# Side-chain replacements in a minibinder against a ribonuclease P protein

Target, the protein component of ribonuclease P from Deferribacter: MKFTFKKYERIRKKKEFEHVFSSGRWLNSKYVDICYAFGQSRKAGFIVSKKISKKAVIRNKVKRKLREIYRLNKHSLPDNLQLIIVAKKGVDKLKYSDLENEIKTLFNYISDKID

Starting binder, 77 residues: EIEELLDDFDLESKDEEDFLGNFYAVLYVFHREYFGDDEEEFREFIREGSRLKDEAKKNGEDLVDVLRRFLERRLNQ

The target site centers on a helix bearing K14, F17, E18, F21 and S22, beside strand residues W26, N28, I47 and V86. Basic side chains, including R10, R12, R25, K50 and K51, surround it. The binder meets this surface mainly with its second and third helices.

All structures and changes in binding described here are computational predictions, unconfirmed by measurement. Each variant is made from, and compared with, the best design so far, called the reference.

## 1. D7Y+D38Q

Binder D7, in the first helix, grazes target K50, while loop residue D38 makes no lasting contact. The pair is predicted to be neutral. Y7 only brushes target K50 and K54, and Q38 stays clear, so both positions seem peripheral. The starting design remains the reference.

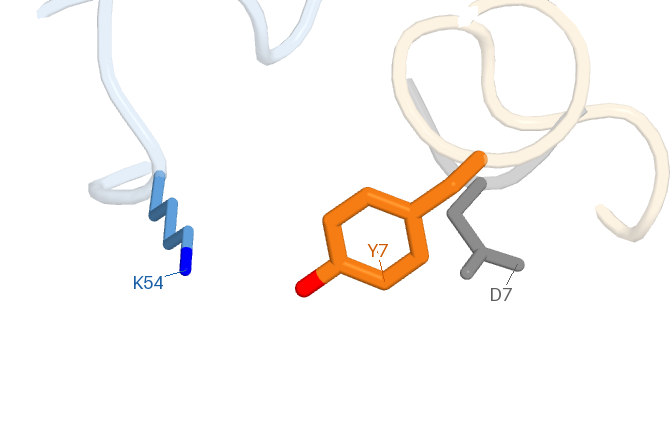
D7Y near target K54, with the old side chain gray, the new one orange and target residues blue, as in all the close-ups. In every panel, a dashed line is a polar contact in that particular model; only those that persist from model to model count as bonds in the text.

## 2. E17F

Binder E17, in the second helix, forms salt bridges with target R10 and R12. Phenylalanine here is predicted to impair binding and is not kept. The ring lies against target I11, R12 and F17, but this packing apparently cannot make up for the lost charge pairing.

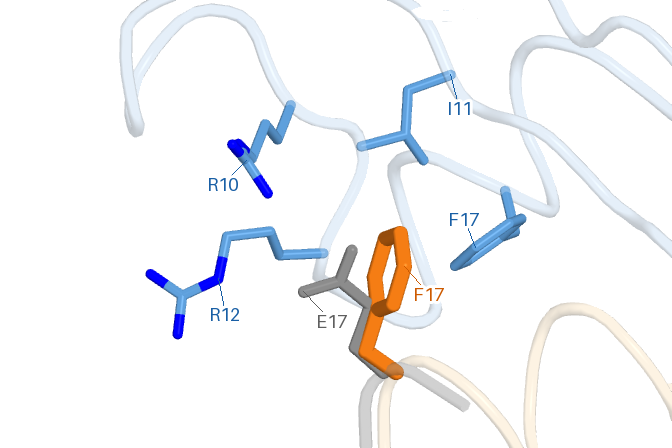
E17F with target R10, I11, R12 and F17.

## 3. E17R

The same binder glutamate, paired with target R10 and R12, now becomes arginine. Predicted affinity decreases, and the reference stands. The new side chain cannot be placed reliably, so its contacts are unknown, though repulsion from the target arginines is a plausible cause.

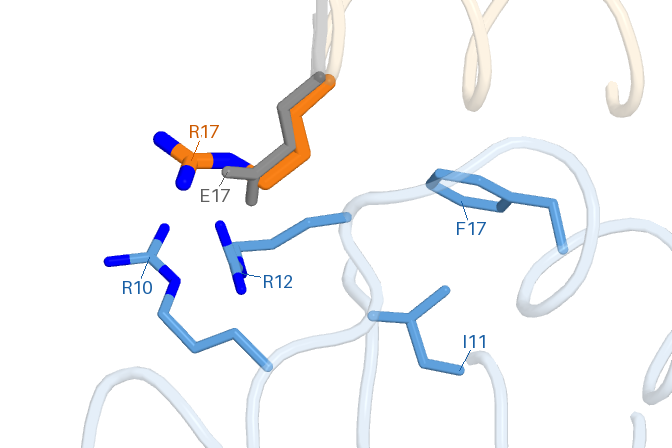
E17R with target R10, I11, R12 and F17.

## 4. R43S

In the binder's third helix, R43 hydrogen-bonds to the backbone of target S22 and G24, rests against S22 and S23, and sits near the like charge of R25. Serine is predicted to be neutral and is not adopted. It retains only the S22 contacts, so relief from repulsion may be offset by a smaller footprint.

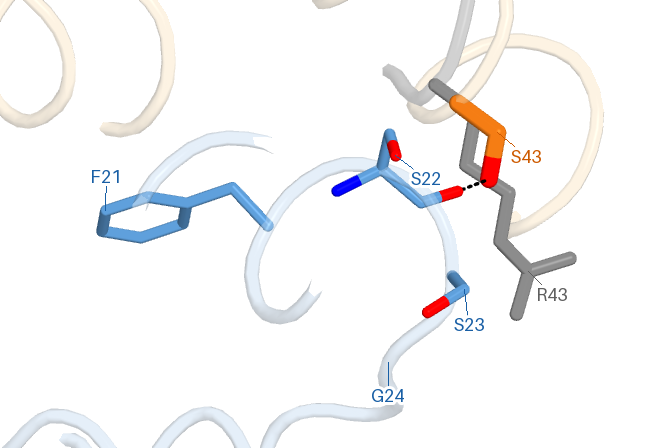
R43S with target F21, S22, S23 and G24.

## 5. D10F

Binder D10, in the loop after the first helix, makes only glancing contact with target K50. The replacement is predicted to be strongly deleterious and is dropped. The phenylalanine's position is uncertain, and so slight an original contact does not explain the result. Aspartate may support the loop's shape or complement the positive surface nearby.

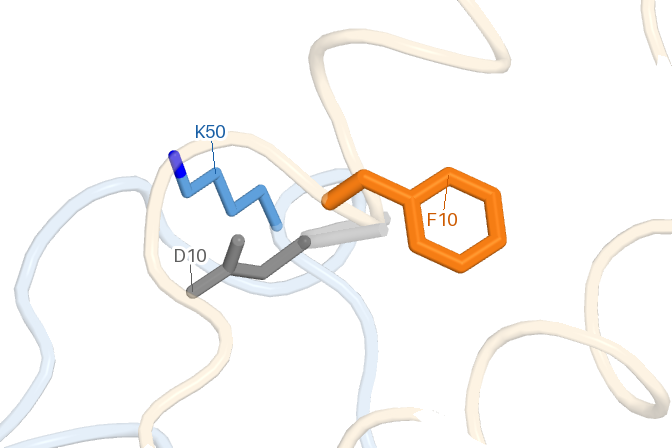
D10F with target K50.

## 6. D8Q+D37S

Binder D8, in the first helix, forms a backbone-to-backbone hydrogen bond with target K50 and leans on K51. Loop residue D37 touches target W26. Predicted affinity is essentially unchanged, as is the reference. Q8 preserves both interactions, as expected where the hydrogen bond uses the main chain. S37 leaves W26, suggesting that this contact is dispensable.

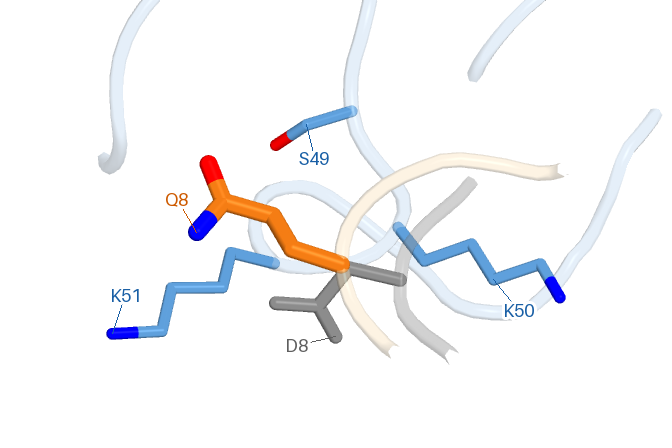
D8Q with target S49, K50 and K51.

## 7. R43H

Binder R43, which contacts target S22, S23 and G24 close to R25, now becomes histidine. This is predicted to strengthen binding greatly, and the variant becomes the reference.

H43 keeps the packing and the hydrogen bonds to the S22 and G24 backbone, without the like-charge clash. Elsewhere, binder R47 gains a hydrogen bond to the target S22 backbone, while binder Y24 loses one to target E18. Serine also removed the charge without predicted benefit, so histidine's advantage probably lies in shedding charge while preserving the contacts.

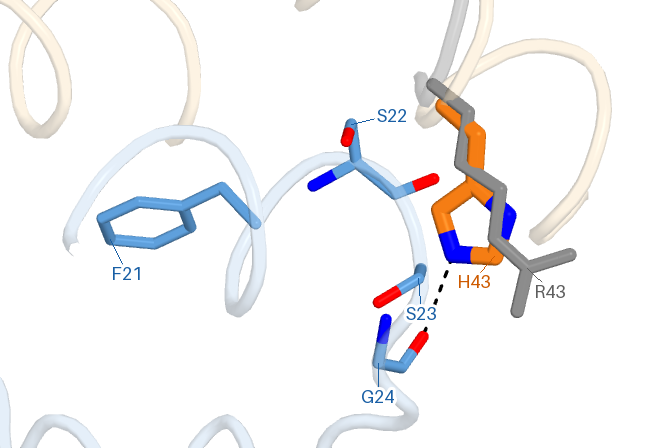
R43H with target F21, S22, S23 and G24.

## 8. D8Q+A25G

Binder D8 contacts target K50 and K51, and A25, in the second helix, sits against target I47. The combination is predicted to be neutral and is not retained. Q8 again preserves its contacts, while G25 all but loses I47. Binder Y28 picks up packing on target V86 but loses a hydrogen bond to N28. The alanine methyl seems to contribute little.

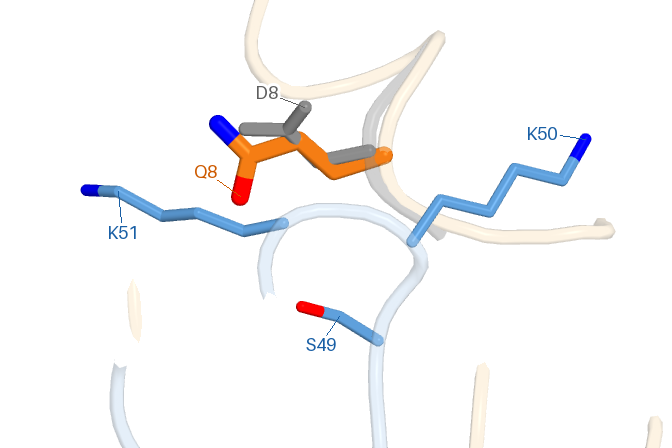
D8Q with target S49, K50 and K51.

## 9. Y24H+I46R

Binder Y24, in the second helix, covers target F17, E18 and F21, while I46, in the third, meets F21 and S22. Predicted affinity decreases sharply, and the pair is discarded. Neither new residue can be located with confidence. Polar groups probably suit the surface around F21 poorly, but the two effects cannot be separated.

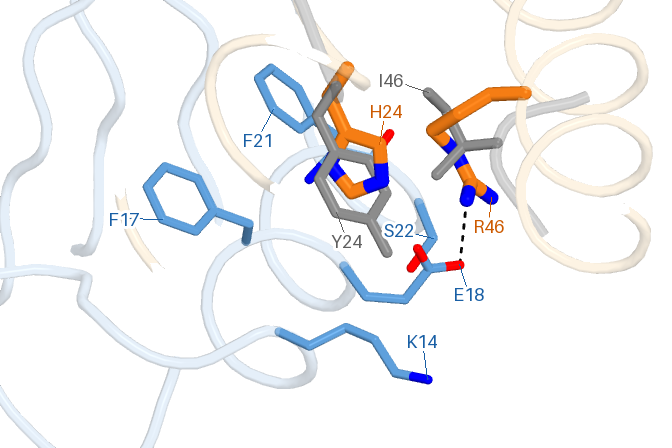
Y24H+I46R with target K14, F17, E18, F21 and S22.

## 10. R32A

Binder R32, in the second helix, lies against target N28 and hydrogen-bonds to it. Alanine is predicted to weaken binding, so arginine stays. A32 makes no persistent contact, suggesting that a long polar side chain is needed to reach this strand.

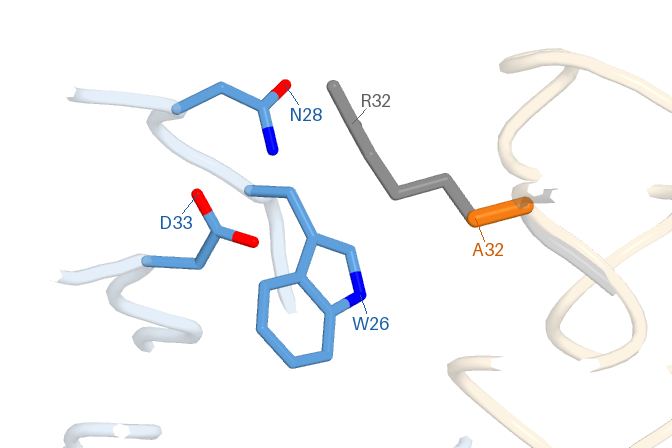
R32A with target W26, N28 and D33.

## 11. F9Y

Binder loop residue F9 rests on target S49. Tyrosine is predicted to be neutral, leaving the reference as it is. Its ring makes the same contact, and the added hydroxyl finds no evident partner.

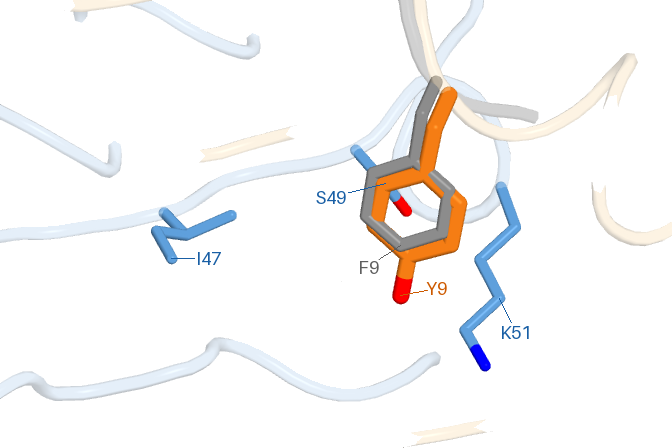
F9Y with target I47, S49 and K51.

## 12. E17L

In the current reference, binder E17 packs against target R12 and forms a salt bridge with it. Leucine is predicted to impair binding severely and is not kept.

It touches target R12, K13 and F17 but cannot pair with a charge. Binder L20, Y24 and A25 lose packing on target K13, F17 and I47, respectively, although binder D8 and Y24 gain polar contacts. The cost may therefore combine a lost salt bridge with a shifted second helix.

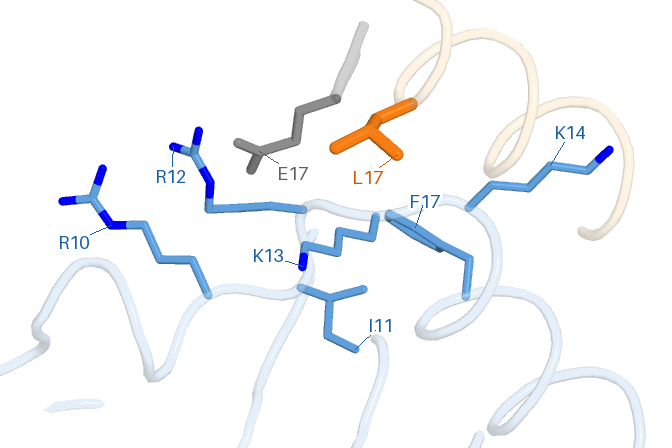
E17L with target R10, I11, R12, K13, K14 and F17.

## 13. D8E+L20A

Binder D8 meets target K50 and K51, while L20, in the second helix, nestles against target K13, K14 and F17. The pair is predicted to be deleterious and is set aside. E8 keeps the old contacts and adds a hydrogen bond to target S49, whereas A20 reaches only F17. Lost leucine packing is the likelier cause, though neither replacement is tested alone.

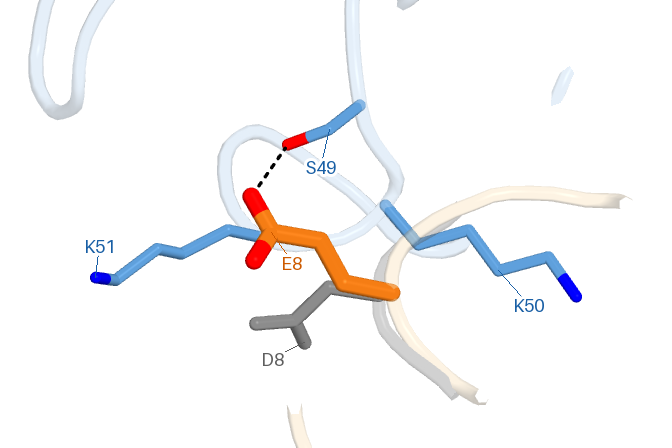
D8E with target S49, K50 and K51.

## 14. Y24F

Binder Y24 lies over target F17, E18 and F21, and its hydrogen bond to E18 has been absent from the reference since R43H. Phenylalanine is predicted to improve binding and joins H43 in the new reference.

F24 keeps the packing and extends it to target K14, which also gains a hydrogen bond from binder S50. The salt bridge from binder E17 to target R12 is lost. Removing a hydroxyl that lacks a target partner probably lets the ring settle better into this largely nonpolar patch.

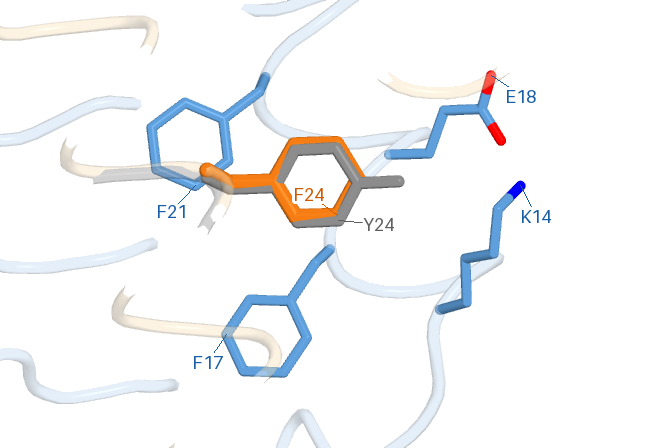
Y24F with target K14, F17, E18 and F21.

## 15. E17F+R32Q

Binder E17 now forms a salt bridge with target R10 and touches R12, while binder R32 hydrogen-bonds to target N28. Together the replacements are predicted to weaken binding greatly, and neither is kept. The phenylalanine retains only packing on R12. Q32 preserves the N28 hydrogen bond and touches target W26. The lost salt bridge probably contributes, as in variant 2, but the share due to R32Q is unknown.

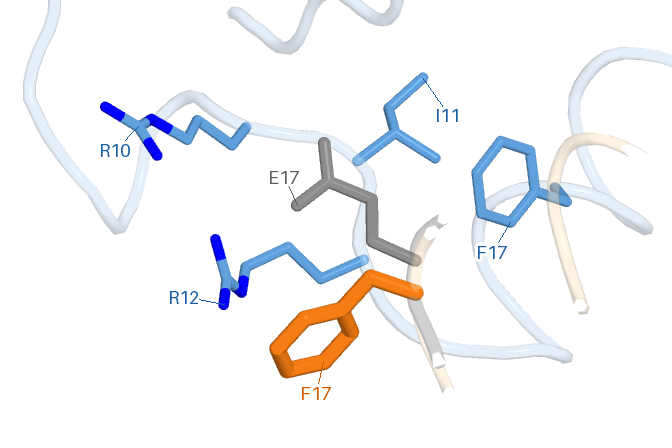
E17F with target R10, I11, R12 and F17.

## 16. E17D

Binder E17, paired with target R10 and resting on R12, is shortened by one methylene. Predicted affinity decreases, so glutamate stays. D17 forms salt bridges with both R10 and R12, and the contacts therefore do not explain the loss. Glutamate's longer reach or greater helix propensity may matter alongside its charge.

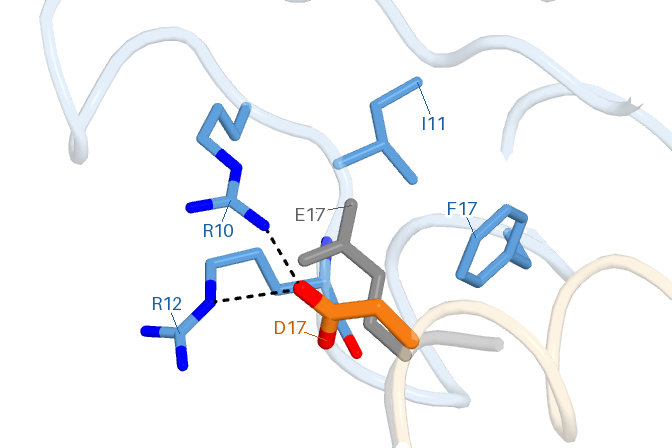
E17D with target R10, I11, R12 and F17.

## 17. I46S

Binder I46 packs against target F21 and S22. Serine is predicted to be highly deleterious and is not carried forward. It hydrogen-bonds to S22 but leaves F21, and binder F24 and S50 lose their contacts with target K14. Polar contacts gained elsewhere do not compensate. Nonpolar bulk appears important here, which also fits the variant containing I46R.

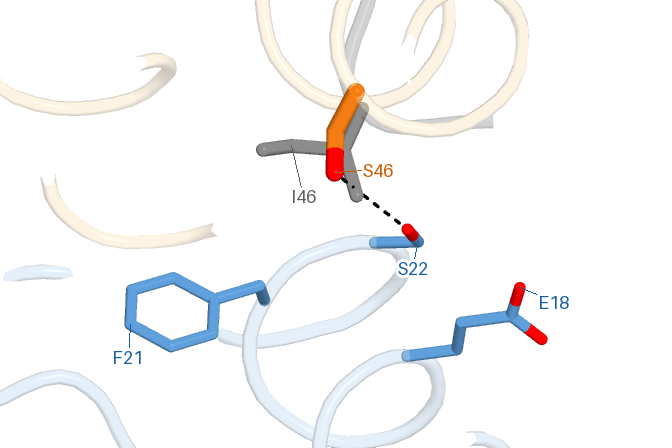
I46S with target E18, F21 and S22.

## 18. A25L+K53L

Binder A25 touches target I47, while K53, in the third helix, only skims target K14. The pair is predicted to be beneficial, and the variant becomes the reference.

L25 reaches both target I47 and V86, and L53 packs against K14, removing a positive charge beside that lysine. Binder D10 gains a salt bridge with target R59, while binder Y28 loses a hydrogen bond to target D33. Fuller nonpolar packing is a plausible explanation, but neither leucine can be credited alone.

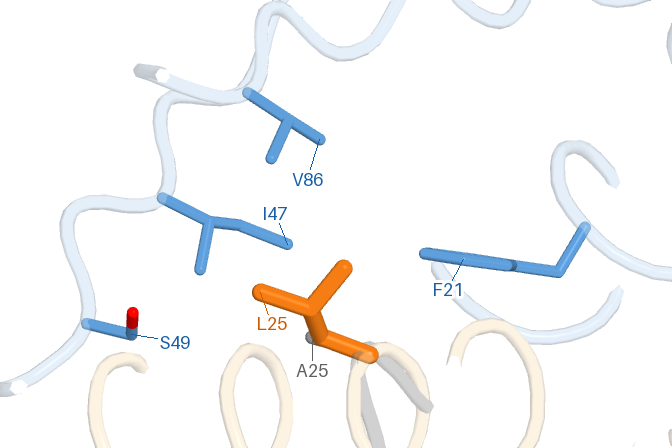
A25L with target F21, I47, S49 and V86.

## The final design

The best design overall carries Y24F+A25L+R43H+K53L and is predicted to bind much more strongly than the starting design.

Final binder: EIEELLDDFDLESKDEEDFLGNFFLVLYVFHREYFGDDEEEFHEFIREGSRLLDEAKKNGEDLVDVLRRFLERRLNQ

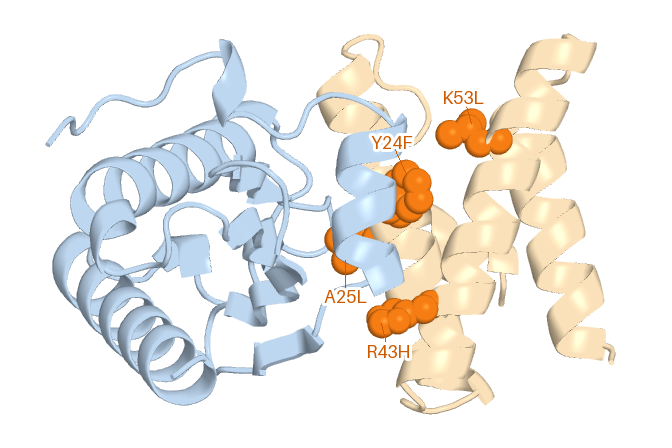
The final complex, with the target pale blue, the binder pale orange and side chains that differ from the start shown as orange spheres.

## What this target wants from a binder

The predictions favor a nonpolar center over target F17 and F21. Phenylalanine suits binder position 24 better than tyrosine, and position 46 favors the hydrophobic bulk of isoleucine. Binder L20 probably helps by covering target K13, K14 and F17. Leucines at 25 and 53 are favored as a pair, extending the packing to target I47, V86 and K14. Binder Y28 and F42 cover target F21 and W26, but are not varied here.

Around this center, the predictions favor specific polar side chains. Binder position 17 prefers glutamate beside target R10 and R12, and even aspartate falls short. Histidine at 43 bonds to the target backbone without bringing a positive charge near R25. Arginine at 32 is preferred to alanine and, in the final model, pairs with target D33. Aspartate at 10, which ends up paired with target R59, is far preferable to phenylalanine. Binder positions 7, 8, 9, 37 and 38 appear more tolerant, at least of the few replacements tried.

The predictions argue against hydrophobic or positive residues at binder position 17, small or polar residues at 46, and a bulky aromatic at 10. They also caution against judging a design by its new hydrogen bonds or salt bridges alone, since several variants gain these while losing predicted affinity.